# Fitting a minibinder to a cyanobacterial ferredoxin

How can a binder cover a surface where charged side chains, nonpolar groups and exposed backbone lie side by side? Burying nonpolar surface is favorable, but polar groups that lose their water need new partners. Here an 84-residue helical minibinder faces that problem on a ferredoxin from Cyanobacteriota.

Target sequence: MPPSPDDLRSVADPRPTTLATESTHWVHVCQGKSCRKLGAAQVLAAFQAQPHCPVPIVPGSCLGQCGNGPMVVVLPEKTWYCRVSPAEVPAIVDRHLHQGQPIPAMLYPKFHPPCPH

Starting binder: SPSREELRRALEAIERAFREARRRRDREKMRYAIRHLAVYMIFISEEKFRELGRIYARAKKSESVDELERLFRRAARIFREALQ

Structure prediction before any mutation:
């Protein structure tokens, strides 16, 4: 089916326009009601206490996943961590945020199913 | 990164949490204790982190309290030996 002229008119540039700290990455920490009941305020505080965190830490709401909270999402790559504890935060900052290496044990399996290889 | 003494205190706390989870037969919390050992191993040994990751992967597939206890005991032994 050939593309219509309307298809071409609606294309927008998806590039982000600016980032406040020249970082291209940021972390969303869920502060939704269910996640707060599971300790998300303490998770946010643990991120904020990390020395030299290389990306912005942004409180936000969960997209319907709070039953498995506290949820932490590294963006723009959309790496989802579930059931995060404050004690695990230094590992996220050191391994993932500084070194670029996700922590497989913490990955949310609904959005990161095990890969055969 | 955490000191060796902080890591020893973390191991002791995780062991206490595991014993409470086992007493309650709380398999999710038993698996979660194994996960924390694996995550803390990041600060000690990459090889052992991967090994504990495999133990945790097995724990995620298990609904047996007895198997989860065996897996935790193995993970904790590896962790303690890495701290020596």

Every structure and binding outcome below comes from computational prediction, not measurement. Each round mutates the template, the best design so far. Mutated residues belong to the binder, and the partners they contact belong to the target.

## Round 1

Q: Val39, in binder helix 2, rests against target Glu88 and Met106. Does Val39 to Arg send predicted binding up, down or neither?

A: Far down. No reliable binding arrangement emerges. A long, charged side chain probably cannot fit here, even with an acid nearby.

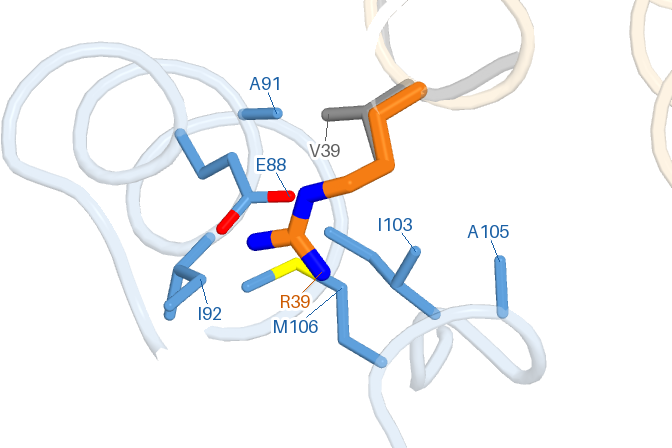
Val39 to Arg overlaid on the template pose near target Glu88 and Met106, with the old side chain gray, the new one orange and target residues blue. These views use one predicted model apiece and draw its polar contacts as dashes; some don't hold up in repeat predictions, and the text doesn't count them.

## Round 2

Q: Is Val39 to Leu, at the same contact with Glu88 and Met106, harmful or helpful?

A: Very harmful, by prediction, and the binder's placement becomes uncertain. Leucine is also nonpolar, so shape appears to matter.

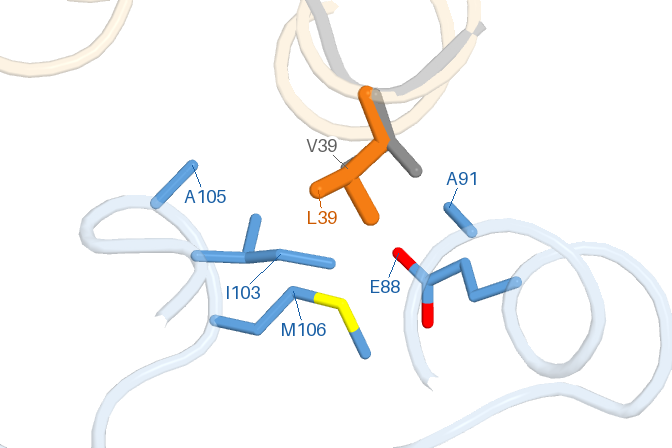
Val39 to Leu overlaid on the template pose near target Glu88 and Met106.

## Round 3

Q: Arg35, in helix 2, hydrogen-bonds to the backbone of Cys82 and Arg83, forms a salt bridge with Glu88 and touches Met106. Does Arg35 to Glu leave affinity intact?

A: No, predicted affinity drops sharply, with no convincing complex. Glutamate cannot donate those hydrogen bonds and likely repels Glu88.

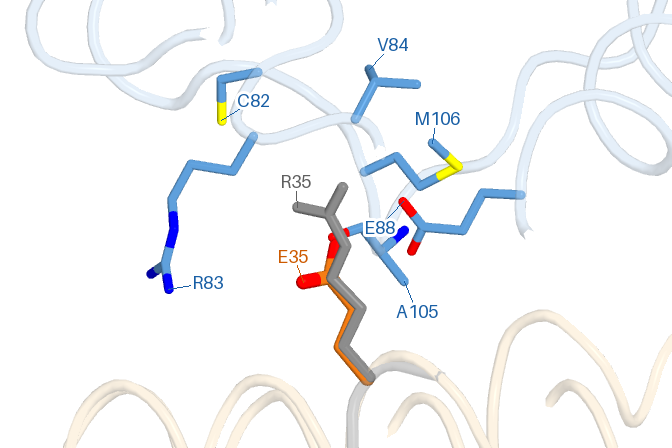
Arg35 to Glu overlaid on the template pose near target Cys82, Arg83 and Glu88.

## Round 4

Q: His36, in helix 2, hydrogen-bonds to Ser85 and lies against Glu88. Is binding gained or reduced with His36 to Tyr?

A: Predicted binding is greatly reduced, and the docking is unreliable. The larger ring probably cannot reproduce histidine's bond to Ser85.

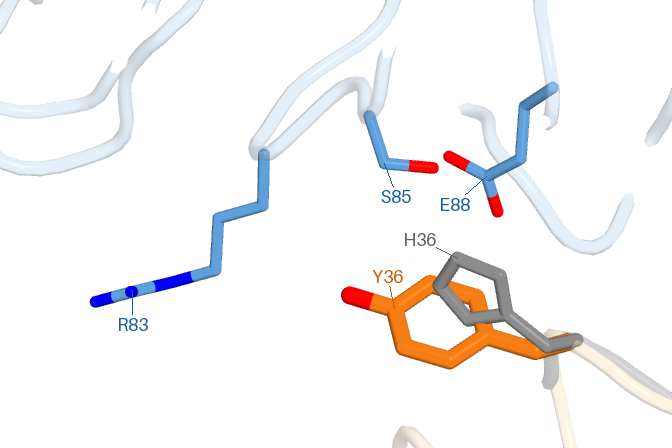
His36 to Tyr beside target Arg83, Ser85 and Glu88.

## Round 5

Q: What does Val39 to Ala, which shortens the side chain facing Glu88 and Met106, do to binding?

A: It severely impairs modelled binding, leaving no trustworthy pose. Alanine presumably underfills the space that valine occupies.

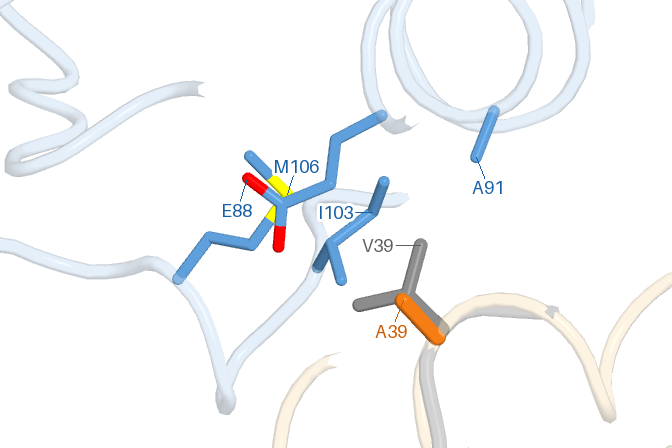
Val39 to Ala overlaid on the template pose near target Glu88 and Met106.

## Round 6

Q: Val39 touches Glu88 and Met106, while Phe43, one turn along, covers Pro90, Ala91 and Asp94. With Val39 to Ile and Phe43 to Tyr together, is binding up, down or flat?

A: Down, in the prediction. Ile39 keeps both partners. Tyr43 touches Pro90 and hydrogen-bonds to Asp94 and the backbone of Pro90 and Ala91, and binder His36 gains a hydrogen bond to Glu88. These bonds may not repay crowding by isoleucine or burial of the hydroxyl, but the two mutations' effects cannot be separated.

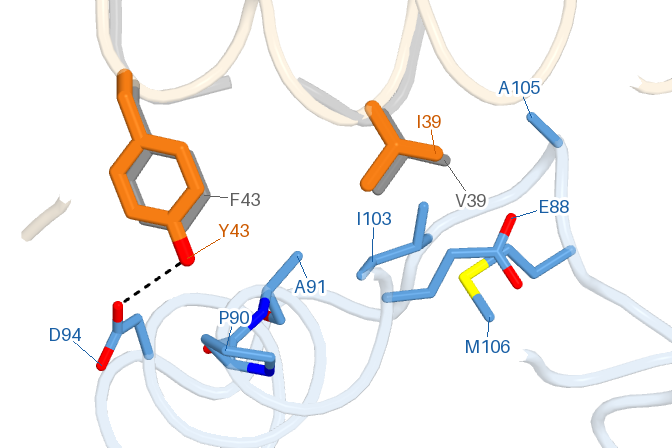
Val39 to Ile and Phe43 to Tyr beside target Glu88, Pro90, Ala91, Asp94 and Met106.

## Round 7

Q: Arg35 links the target's loop backbone, Glu88 and Met106. Is Arg35 to Met harmful or helpful?

A: It is predicted to be very harmful, with no dependable docking. Methionine is long and flexible but lacks the charge and hydrogen-bond donors that this position seems to need.

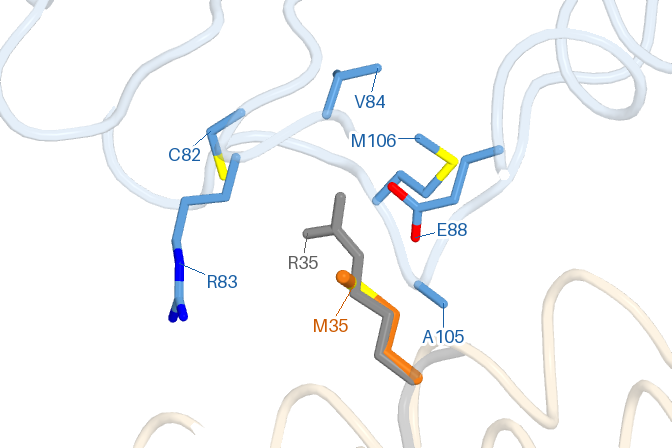
Arg35 to Met overlaid on the template pose near target Cys82, Arg83, Glu88 and Met106.

## Round 8

Q: Leu52, in helix 3, has no consistent target contact. Does Leu52 to Ala leave affinity unchanged?

A: No, predicted affinity increases, and this becomes the template. Ala52 also lacks a target partner, but binder Tyr40 gains a hydrogen bond to the Ala87 backbone. The smaller residue may let the helices settle differently.

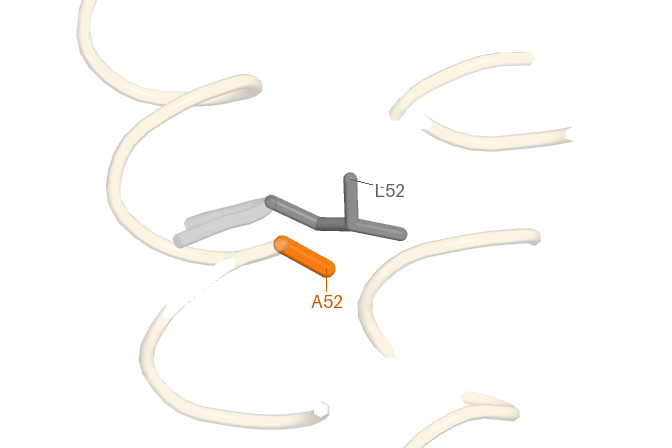
Leu52 to Ala, with no target residue near enough to draw.

## Round 9

Q: Phe49, in helix 3, leans on Arg95. Is binding gained or reduced with Phe49 to Asp?

A: Reduced, in the model. Asp49 forms a salt bridge with Arg95, while binder Glu46 loses its own. The mutation apparently gives up aromatic packing merely to exchange one ion pair for another.

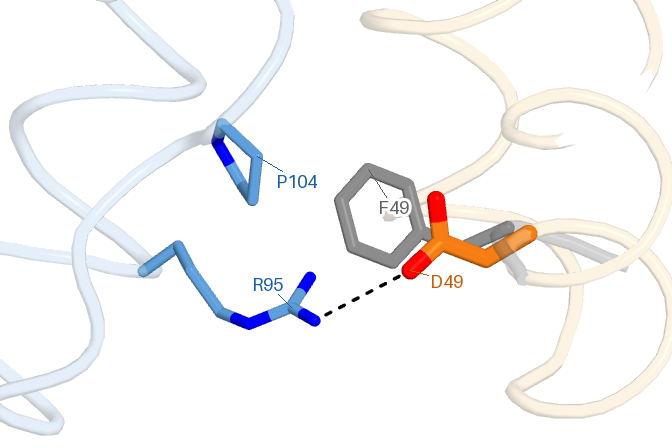
Phe49 to Asp beside target Arg95 and Pro104.

## Round 10

Q: How does Val39 to Thr, against Glu88 and Met106, affect binding?

A: It strongly impairs predicted binding, and no clear pose remains. Threonine nearly matches valine's shape but replaces a methyl with a hydroxyl, suggesting that this spot requires nonpolar character as well as fit.

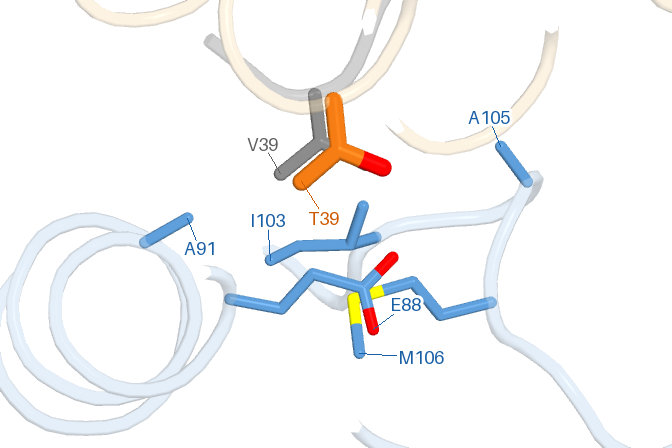
Val39 to Thr beside target Glu88, Ala91 and Met106.

## Round 11

Q: His36 bonds to Ser85 and touches Glu88. With His36 to Met, is binding up, down or flat?

A: Far down, as computed. Met36 still touches Glu88, but the Ser85 bond disappears, as does the bond from binder Tyr40 to Ala87. Together with the tyrosine result, this points to a need for a compact hydrogen-bonding group.

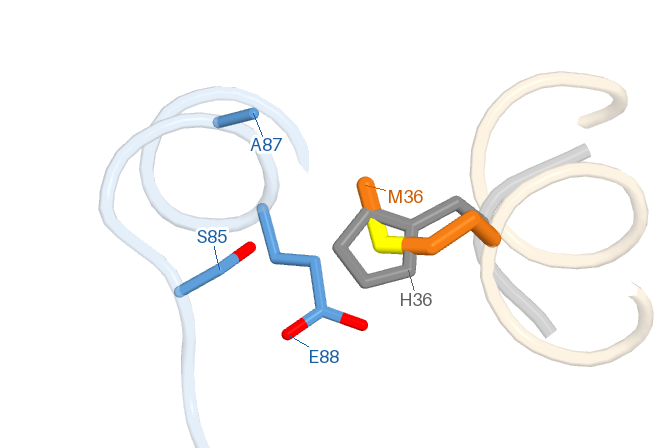
His36 to Met beside target Ser85, Ala87 and Glu88.

## Round 12

Q: Tyr40, in helix 2, covers Ala87 and hydrogen-bonds to its backbone. Is Tyr40 to Leu harmful or helpful?

A: Harmful to predicted binding. Leu40 only grazes Ala87, and the loss probably reflects its shorter reach and missing hydroxyl.

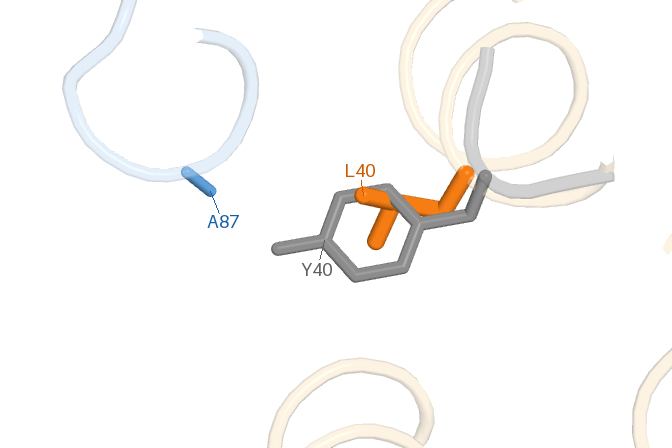
Tyr40 to Leu beside target Ala87.

## Round 13

Q: In helix 3, Phe49 contacts Arg95, while Lys61 has no regular target partner. Do Phe49 to Tyr and Lys61 to Arg together leave affinity unchanged?

A: No, predicted affinity rises, and both enter the template. Tyr49 still lies against Arg95, and Arg61 finds no lasting partner. The contacts do not explain the gain, and neither mutation can be credited alone.

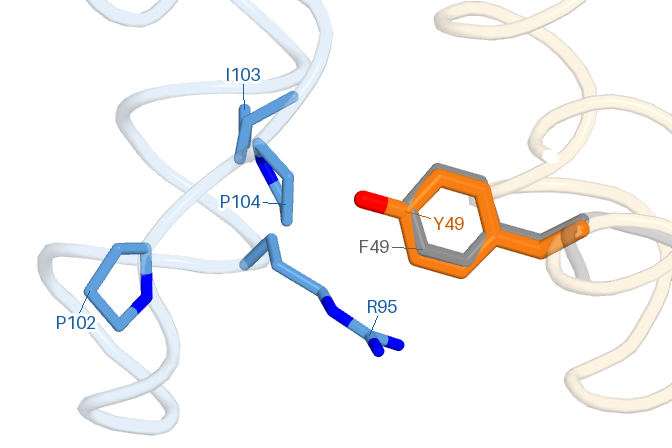
Phe49 to Tyr beside target Arg95, Ile103 and Pro104.

## Round 14

Q: Ile42, in helix 2, nestles against Arg95 and Ile103. Is binding gained or reduced with Ile42 to Phe?

A: Modelled binding is greatly reduced. Phe42 keeps Arg95 but loses Ile103, so a broad, flat ring seems to fit less well than a branched chain.

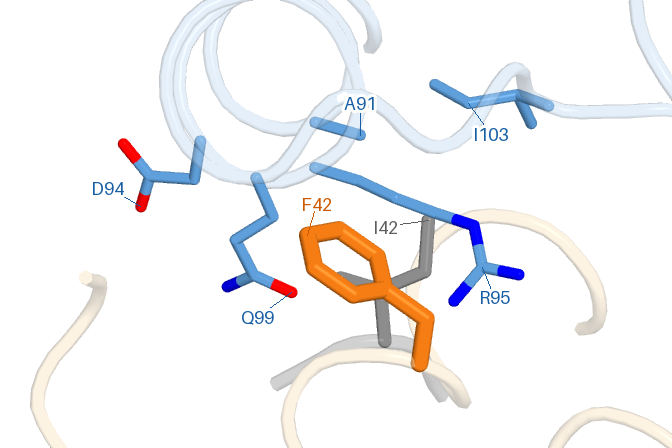
Ile42 to Phe beside target Arg95 and Ile103.

## Round 15

Q: Leu68, in helix 4, makes no persistent target contact. What does Leu68 to Ile do to binding?

A: It enhances predicted binding and joins the template. Ile68 stays off the interface, but binder Tyr49 gains contacts with Ile103 and Pro104, and Val39 renews its contact with Glu88. Binder Tyr40 loses its backbone bond to Ala87. Repacking within the binder may adjust how it sits.

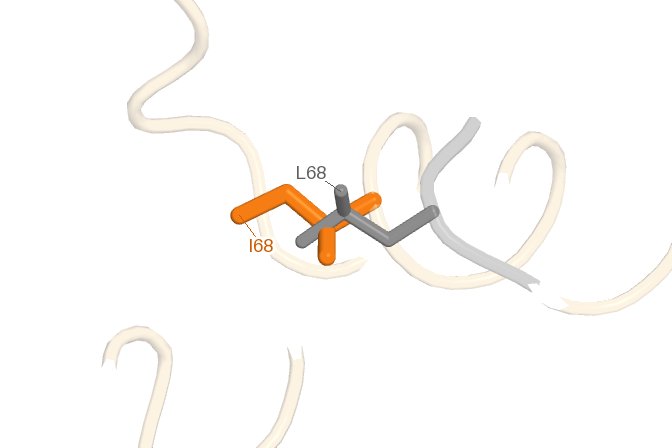
Leu68 to Ile, with no target residue near enough to draw.

## Round 16

Q: Phe43 spans Pro90, Ala91 and Asp94. With Phe43 to Val, is binding up, down or flat?

A: Far down, by prediction, with no credible placement. Valine is probably too short to cover this stretch of target helix.

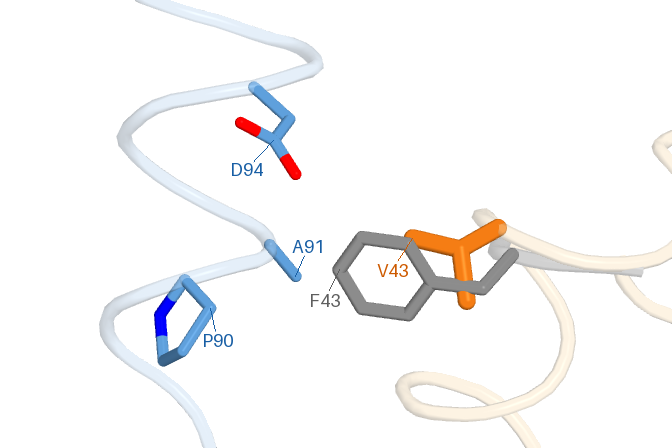
Phe43 to Val beside target Pro90, Ala91 and Asp94.

## Round 17

Q: Arg35 engages Cys82, Arg83, Glu88 and Met106. Is Arg35 to Tyr harmful or helpful?

A: Very harmful to the modelled complex. The binder adopts a different pose, with Tyr35 against target Val58. Like glutamate and methionine, tyrosine apparently cannot replace arginine's combination of positive charge and multiple donors.

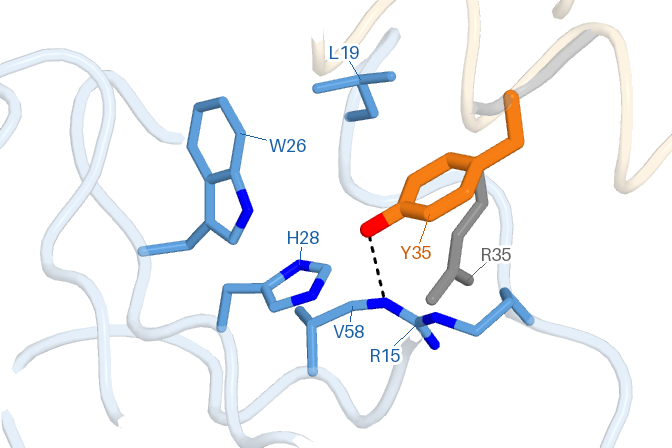
Arg35 to Tyr, with the template overlaid on the new pose near target Trp26, His28 and Val58.

## What this target wants

The best design carries Leu52 to Ala, Phe49 to Tyr, Lys61 to Arg and Leu68 to Ile. It is predicted to bind far better than the starting design, with a confidently modelled interface.

Final binder: SPSREELRRALEAIERAFREARRRRDREKMRYAIRHLAVYMIFISEEKYREAGRIYARAKRSESVDEIERLFRRAARIFREALQ

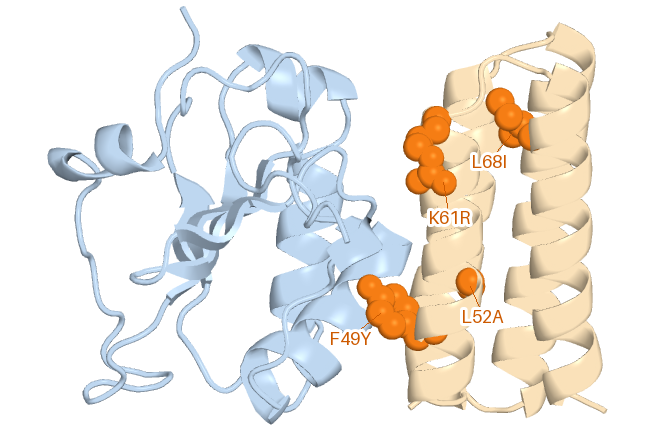
The final complex, with the target pale blue, the binder pale orange and the mutated side chains as orange spheres.

The predictions favor an interface carried by binder helix 2. Its polar end uses Arg35 to hold the target's loop backbone and Glu88, and compact His36 to bond with Ser85. Further along, they favor small, nonpolar Val39 against Glu88 and Met106, aromatic Tyr40 over Ala87, branched Ile42 against Arg95 and Ile103, and Phe43 across Pro90, Ala91 and Asp94.

In helix 3, they favor an aromatic ring at position 49 against target Arg95, leaving the salt bridge to Glu46. In the final model, Tyr49 also touches Ile103 and Pro104 and hydrogen-bonds to the Ala105 backbone. Binder Tyr32 and Tyr56 contact Arg83 and Ala105 respectively, though they, like Glu46, are untested.

The predictions argue against replacing Arg35 or His36, changing size or polarity at 39, enlarging 42, shrinking 40 or 43, or placing an acid at 49. Extra hydrogen bonds do not guarantee better predicted binding. The favored changes preserve helix 2 and mostly lie outside the direct interface.